The target is 6-carboxy-5,6,7,8-tetrahydropterin synthase from Jeotgalicoccus: MNINDVKPPAEFKYFEEQVTIHKHFSFICDNRIFFSNTAFKDLKNHHYSFSIEISSPVNALGLATDFHLIDKIYDEEIGIKLDNCLLNETLPEMNTTAENISYWLFEELSARLPENDVLLKVTLYENPRQGVTITKQMTLHKFT

The starting binder is a nanobody, numbered sequentially along its chain: EVQLVESGGGLVQAGGSLRLSCVASGISISNDIVAWYRQPPGNERDWVATIQSSGARYADSVKGRFTVSRDNAKNTLYLQMNSLEPEDTATYYCWDMNNGIWGQGTLVTVSS

Folding the sequences together gives this model.
């Protein structure tokens, strides 16, 4: 059988649960980070990278959320505030630390994913040896 | 066995050229975010260049002089370094973000 002879299966369904999908991104930016009112460091043309994990339902065709949709959300709504930007200008008024950027990424991505997707994790690397992880569980610090 | 192995470093005079290679084994890097970093003597590792599906990006200090590329058939990342300056002296490392692994590094020394 040649691959060109392959026809649709009689039944598409095989697995009907959730999968965890993974995506990786990088961006380049300028960033001033403060250690006190008088101490700071400047990162110029600095390379950040981050990864995400999303719980996504598998549909009737055997497909979870399209990776290209996730790329589009990043490119059009999130990356425009990060890539080739001064983070102090484009992000909320905060100290633009890896910790705060990671939380901001978590909140912004969570708000924009498809209804049935759940963002589980963001890991931001300030450099490849140092990173910060925010999980969904960490953002659910609700106390009653 | 999963590893990245850099090669192509050496001693070169200012204005010269070198081509670094990073061969991956045990993994495929063809769809990964992969990068070159360098560590000047006595300093931290600095970002040099990244290649991913959307293209290549460069640190300002190397733009126009360095070119990152990859050969998917050879599972190899390259760094073409032209117009080398003494400030380019460093150990050069390749990094694969998707797998979180580094190579061992290759030393580049640029003499004046």
């Amino acid at each position: 059988m040649n691959i060109n002879d392959v026809k649709p299966p009689a039944e598409f369904k095989y697995f009907e649960e959730q999968v965890t999908i993974h995506k990786h991104f990088s961006f380049i930016c300028d960033n001033r980070i403060f250690f006190s009112n008088t101490a700071f460091k400047d990162l110029k043309n600095h390379h950040y990278s981050f990864s995400i994990e999303i719980s996504s339902p598998v549909n009737a065709l055997g497909l979870a959320t399209d990776f290209h949709l996730i790329d589009k959300i990043y490119d059009e709504e999130i990356g425009i505030k990060l890539d080739n930007c001064l983070l102090n200008e484009t992000l909320p008024e905060m100290n633009t630390t890896a910790e705060n950027i990671s939380y901001w990424l978590f909140e912004e991505l969570s708000a924009r994913l498809p209804e049935n997707d759940v963002l589980l994790k963001v890991t931001l690397y300030e450099n490849p040896r140092q990173g910060v992880t925010i999980t969904k569980q960490m953002t659910l610090h609700k106390f009653t | 066995e999963v590893q990245l192995v850099e090669s192509g470093g050496g001693l070169v005079q200012a204005g010269g050229s070198l081509r670094l290679s990073c061969v991956a084994s045990g993994i495929s890097i063809s769809n990964d975010i992969v990068a070159w970093y360098r560590q000047p003597p006595g300093n931290e590792r600095d970002w040099v260049a990244t290649i991913q599906s959307s293209g290549a990006r460069y640190a300002d200090s190397v733009k126009g002089r360095f070119t990152v590329s990859r050969d998917n058939a050879k599972n190899t990342l390259y760094l073409q370094m032209n117009s080398l300056e003494p400030e380019d002296t460093a150990t050069y490392y390749c990094w694969d973000m998707n797998n979180g692994i580094w190579g061992q590094g290759t030393l580049v020394t640029v003499s004046s």

All structures and changes in binding described here are computed predictions, unconfirmed by measurement.

The binder's Ser53, in CDR2, has no steady contact with the target. Could you check whether p.Ser53Lys gives the target a stronger predicted partner than the starting design? No, a weaker one is predicted. The model cannot place this variant on the target with confidence, so there are no new contacts to interpret, and the serine has none whose loss would explain the result. The starting design remains the current lead.

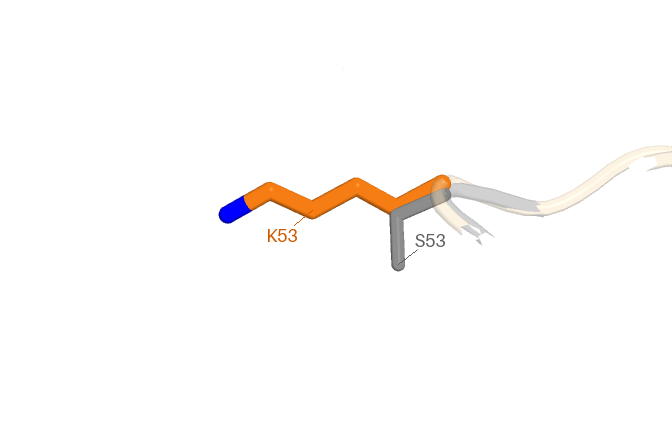
The p.Ser53Lys variant laid onto the earlier pose, with the old side chain gray, the new one orange, and no target residue (blue in these close-ups) near enough to draw. Throughout, dashed lines are the polar contacts of just the one model drawn; some don't hold up in repeat predictions, and the text doesn't count them.

In the binder, Tyr58 of CDR2 makes a backbone hydrogen bond to the target's Asn45, while Trp95 and Asn98 of CDR3 rest against the target's Pro128 and His24, respectively. Do p.Tyr58Ser, p.Trp95Tyr and p.Asn98Tyr together cost any predicted binding? Yes, some binding is lost in the prediction, and no reliable pose emerges. A smaller ring may cover Pro128 less well, or a tyrosine may crowd His24, but the three effects cannot be separated. None of the mutations is kept.

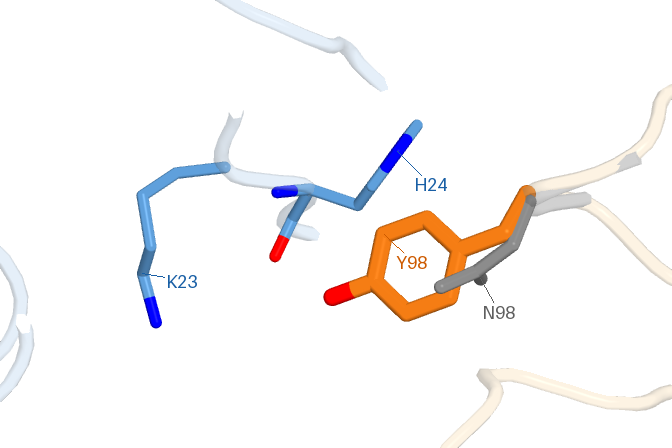
The p.Asn98Tyr mutation, laid onto the earlier pose, beside the target's Lys23 and His24.

The binder's Met97, in CDR3, lies across the target's His24, Ser49, Phe50 and Ser51, and its neighbor Asn98 also meets His24. Does computed binding rise after p.Met97Thr and p.Asn98Leu? No, it falls, and the binder's placement becomes uncertain. Methionine is long and flexible, and a short, branched threonine probably cannot span the same stretch of strands, although the leucine may share the blame. The current lead stands.

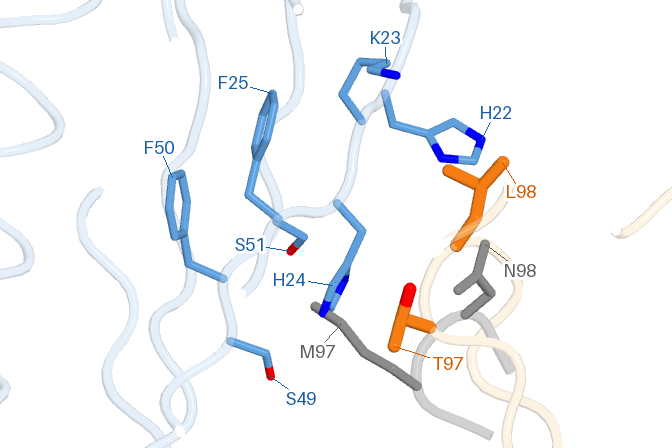
The p.Met97Thr and p.Asn98Leu mutations, with target residues including His24, Ser49, Phe50 and Ser51.

The binder's Thr50, in CDR2, both hydrogen-bonds to the target's His47 and nestles against it. Does p.Thr50Arg reduce the predicted affinity? Yes, affinity seems to decrease, and the model finds no convincing arrangement for the complex. Arginine can donate hydrogen bonds, but it is much longer than threonine and probably cannot reproduce the close fit of a small hydroxyl-bearing side chain. Thr50 stays.

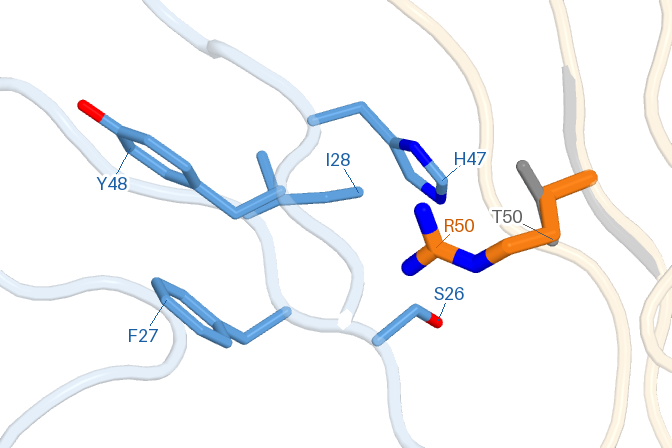
The p.Thr50Arg variant laid onto the earlier pose, near target residues including Ser26, Ile28 and His47.

The binder's Ile33, in CDR1, sits against the target's His24 and Phe25. In CDR2, Ser54 has no steady contact, while Arg57 leans on the target's Ile28, forms a salt bridge with Asp83 and hydrogen-bonds to Asn84. What do p.Ile33Leu, p.Ser54Arg and p.Arg57Lys together do to modelled binding? They enhance it.

Leu33 keeps the isoleucine's partners, and Lys57 retains only the bridge to Asp83. Arg54 forms new salt bridges with Asp71 and Asp75, which lie about one turn apart on a target helix. The binder's Gln52 also shifts its hydrogen bond from the target's Ser26 to the backbone of His24. Pairing an arginine with two carboxylates is a plausible source of the gain, though this design does not isolate it. All three mutations enter the current lead.

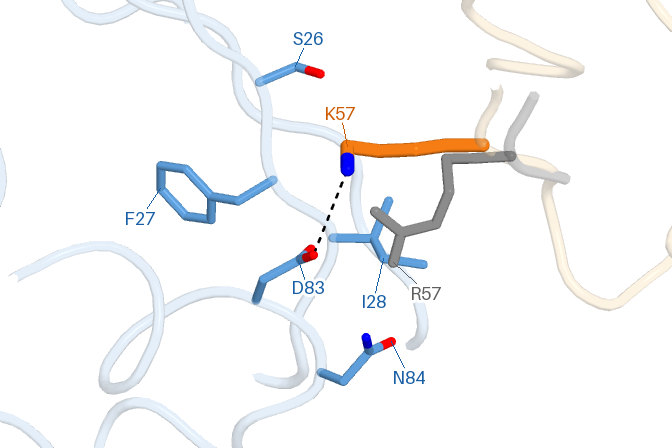
The p.Arg57Lys mutation, with target residues including Ile28, Asp83 and Asn84.

In this updated binder, Ser53 still has no steady partner on the target. Is p.Ser53Lys expected to make a stronger binder now? No, again a weaker one, with no trustworthy pose. The neighboring changes are not enough to accommodate the lysine, and the contacts do not say why. The current lead is unchanged.

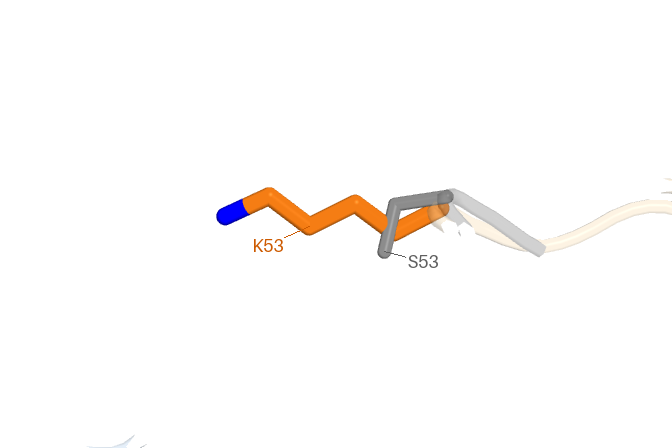
The p.Ser53Lys variant laid onto the earlier pose, with no target residue close enough to show.

The binder's Gln52, in CDR2, hydrogen-bonds to the backbone of the target's His24, next to the unengaged Ser53. Does combining p.Gln52Asp with p.Ser53Lys cost anything in predicted binding? No, the design is predicted to gain binding.

Asp52 only grazes the target's Ser26, but Lys53 settles against Asp71 and forms a salt bridge with it, despite the nearby positive charge of the target's Lys23. Since the lysine alone fares worse on the same background, its effect depends on position 52. Perhaps the shorter, negative aspartate makes room for it or balances a loop already carrying Arg54 and Lys57. Asp52 is not tested alone, so the credit belongs to the pair, and both are carried forward.

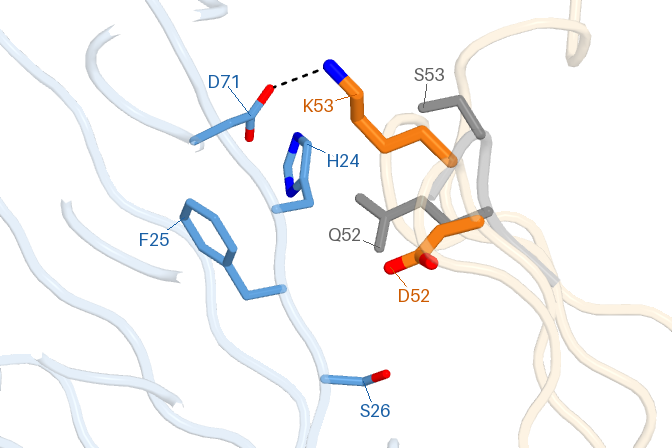
The p.Gln52Asp and p.Ser53Lys mutations, with the target's His24, Phe25, Ser26 and Asp71.

The binder's Gly100, in CDR3, makes no lasting contact with the target. Determine whether predicted binding rises after p.Gly100Lys. Yes, it rises. The lysine merely brushes the target's Tyr125, which is too little to explain the gain. Replacing glycine narrows the shapes a backbone can take, so a steadier CDR3 is one possibility. Lys100 joins the current lead.

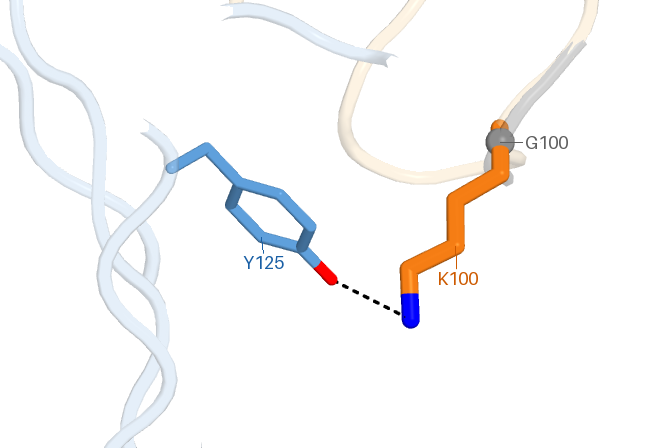
The p.Gly100Lys mutation beside the target's Tyr125.

The binder's Val34, in CDR1, likewise has no steady contact with the target. Does p.Val34Leu lower the computed affinity? No, affinity seems to increase. Leu34 has no steady contact either, so any effect is presumably indirect. The larger side chain may fill space within the nanobody and support neighbors such as Leu33. The mutation is kept.

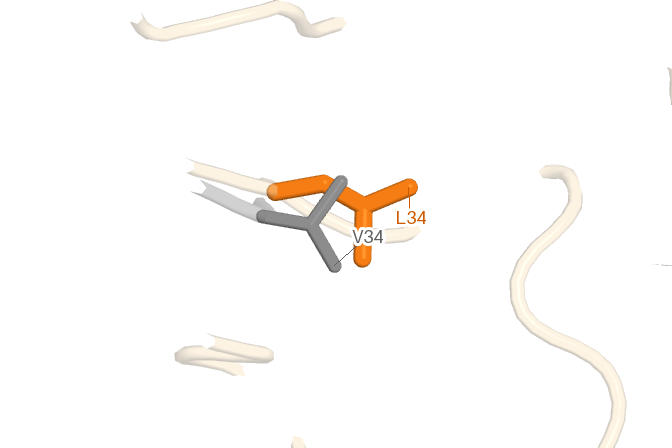
The p.Val34Leu mutation, with no target residue within drawing range.

In the binder's CDR2, Thr50 hydrogen-bonds to the target's His47, and the backbone of Tyr58 does so to Asn45. Arg54 now lies against the target's Phe25 and Tyr74 as well as bridging to Asp71 and Asp75. Explain what p.Thr50Ala, p.Arg54Gln and p.Tyr58Phe together do to predicted binding. They impair it severely, leaving no dependable pose. The design gives up two hydroxyls and a positive charge at once. The threonine and arginine are the likelier losses, since phenylalanine could in principle keep a backbone hydrogen bond, but the shares are unknown. All three mutations are dropped.

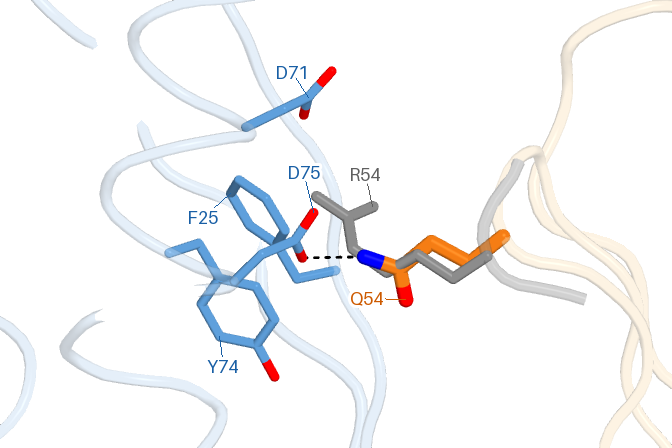
The p.Arg54Gln mutation from this combination, with the target's Phe25, Asp71, Tyr74 and Asp75.

Consider the binder's Arg54 alone, with its two salt bridges and its contacts with the target's Phe25 and Tyr74. Would p.Arg54Ser, a return to the original residue, give the target a stronger predicted partner than the current lead? No, the prediction is for a weaker one. Ser54 makes no steady contact, probably because it is too short to reach the helix and has no charge to attract the aspartates. This single mutation shows that the arginine contributes in the current lead, and Arg54 is retained.

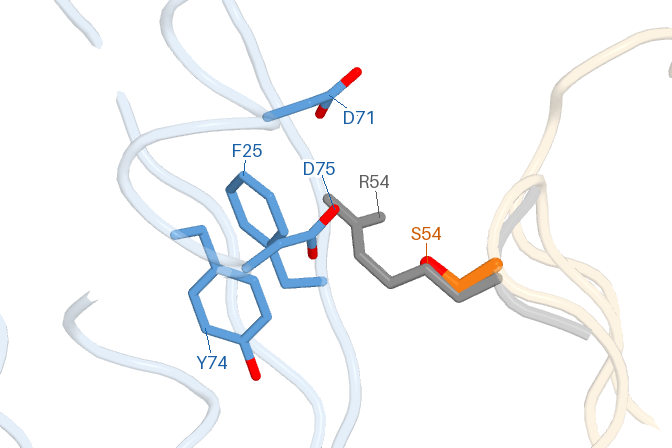
The p.Arg54Ser mutation, facing the target's Phe25, Asp71, Tyr74 and Asp75.

The binder's Leu33 now covers the target's His24, Phe25 and Ser26, while Thr50 and Tyr58 hold their hydrogen bonds to His47 and Asn45. Do p.Leu33Phe, p.Thr50Pro and p.Tyr58Phe cost any modelled binding? Yes, a great deal is lost, and the model cannot settle on a pose. Proline removes the hydroxyl at position 50 and constrains the backbone, and a phenylalanine at 33 may be too bulky for the target strand. No one mutation can be singled out, and none is adopted.

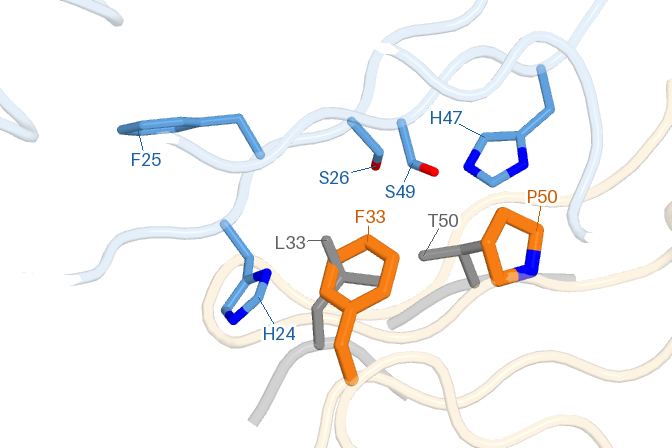
The p.Leu33Phe and p.Thr50Pro mutations, with the target's His24, Phe25, Ser26, His47 and Ser49.

Return to the binder's Arg54, which touches the target's Phe25 and Tyr74 and pairs with Asp71 and Asp75. Does predicted binding rise after p.Arg54Gln by itself? No, it falls.

Gln54 still reaches Tyr74 and hydrogen-bonds to Asp75, but both salt bridges and the Phe25 contact are gone. New hydrogen bonds from the binder's Asp52 to the target's Ser26, and from Lys53 to the target's His68, do not make up the difference. Taken with the serine result, this suggests that the site needs positive charge as well as reach. The decline is milder than with the triple mutant containing Gln54, so the changes at 50 or 58 probably add harm there. The current lead keeps its arginine.

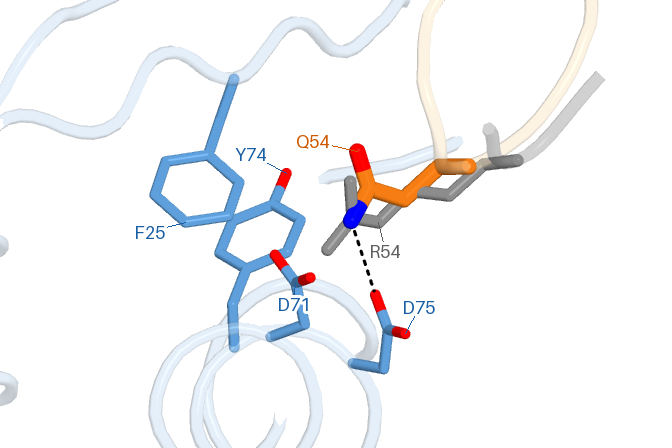
The p.Arg54Gln mutation alone, with the target's Phe25, Asp71, Tyr74 and Asp75.

The binder's Ala59, in CDR2, only skims the target's Asn45. Does p.Ala59Ser reduce the expected affinity? No, affinity seems about steady. Ser59 makes the same glancing contact, and its hydroxyl finds no partner on the target, so this position appears to accept either small residue. With no clear gain, the current lead keeps Ala59.

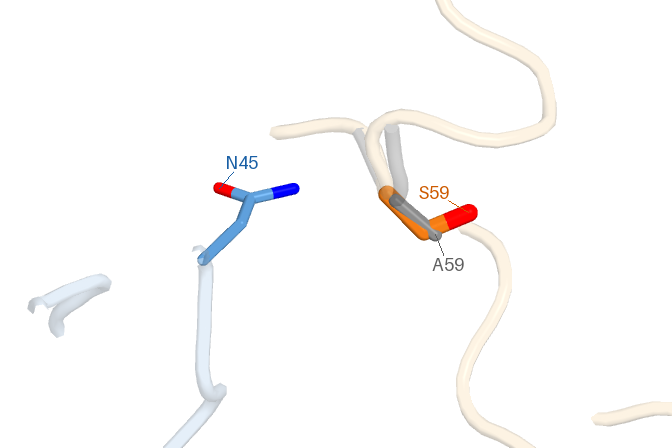
The p.Ala59Ser mutation next to the target's Asn45.

The binder's Thr50 hydrogen-bonds to the target's His47. What does p.Thr50Val do to computed binding? It impairs it greatly.

Val50 still touches His47, but the hydrogen bond is gone. The binder's Trp47 gains a contact with the target's Asn45, while Leu33 loses His24, Arg54 loses Tyr74 and Lys57 loses Phe27. Valine has nearly the shape of threonine, with a methyl in place of the hydroxyl, so the hydrogen bond probably helps seat the whole interface. That reading also fits the poor results of the designs with arginine, alanine or proline here. The mutation is discarded.

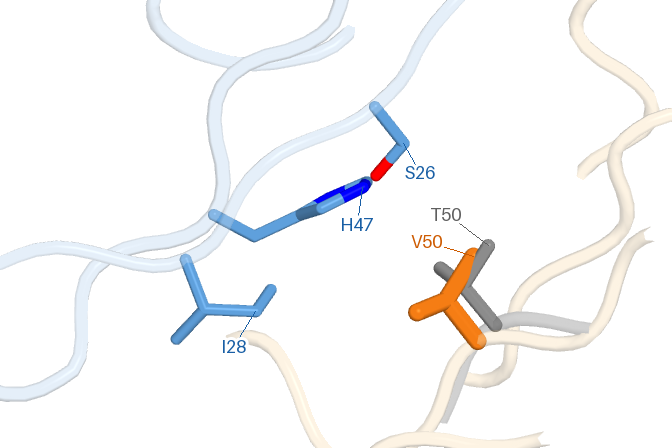
The p.Thr50Val mutation, with the target's Ser26, Ile28 and His47.

The best design carries p.Ile33Leu, p.Val34Leu, p.Gln52Asp, p.Ser53Lys, p.Ser54Arg, p.Arg57Lys and p.Gly100Lys. It is predicted to bind far better than the starting design, with a confidently modelled interface: EVQLVESGGGLVQAGGSLRLSCVASGISISNDLLAWYRQPPGNERDWVATIDKRGAKYADSVKGRFTVSRDNAKNTLYLQMNSLEPEDTATYYCWDMNNKIWGQGTLVTVSS

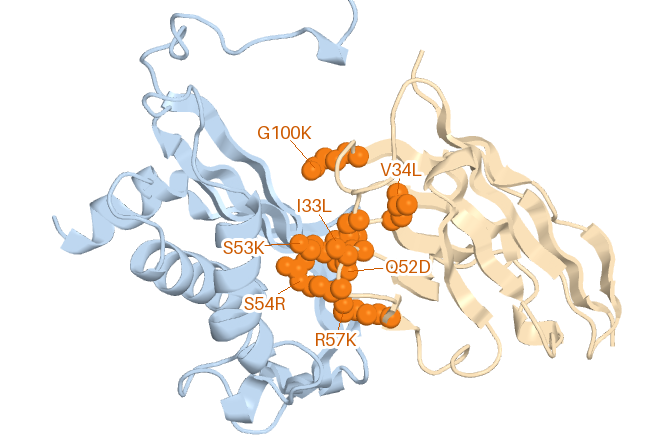
The whole final complex, with the target pale blue, the binder pale orange and the side chains that differ from the start as orange spheres.

For this target, the predictions favor a small hydrogen-bonding side chain, threonine, at binder position 50 facing the target's His47. They also favor long, positive side chains facing the acidic helix: Arg54 for Asp71 and Asp75, and Lys53 for Asp71 when Asp52 accompanies it.

Around these, the modelled interface relies on side chains that lie against the target's strands. The binder's Leu33 covers His24 to Ser26, Trp47 meets Ile28 and His47, and Lys57 meets Phe27 and Ile28, no longer bridging to Asp83. Met97 spans His24, Ser49 to Ser51 and Tyr125, with Asn98 also on His24. In the target's loops, Pro128 meets the binder's aromatic Tyr37, Trp95 and Trp102, and Asn45 hydrogen-bonds with Asp60 and the Tyr58 backbone. Leu34 and Lys100 are favored for reasons the contacts leave open.

The predictions argue against removing the hydroxyl at 50, placing a neutral residue at 54, or adding Lys53 while Gln52 remains. They also counsel caution with the binder's Leu33, Tyr58, Trp95, Met97 and Asn98, although the evidence there comes only from combined mutations.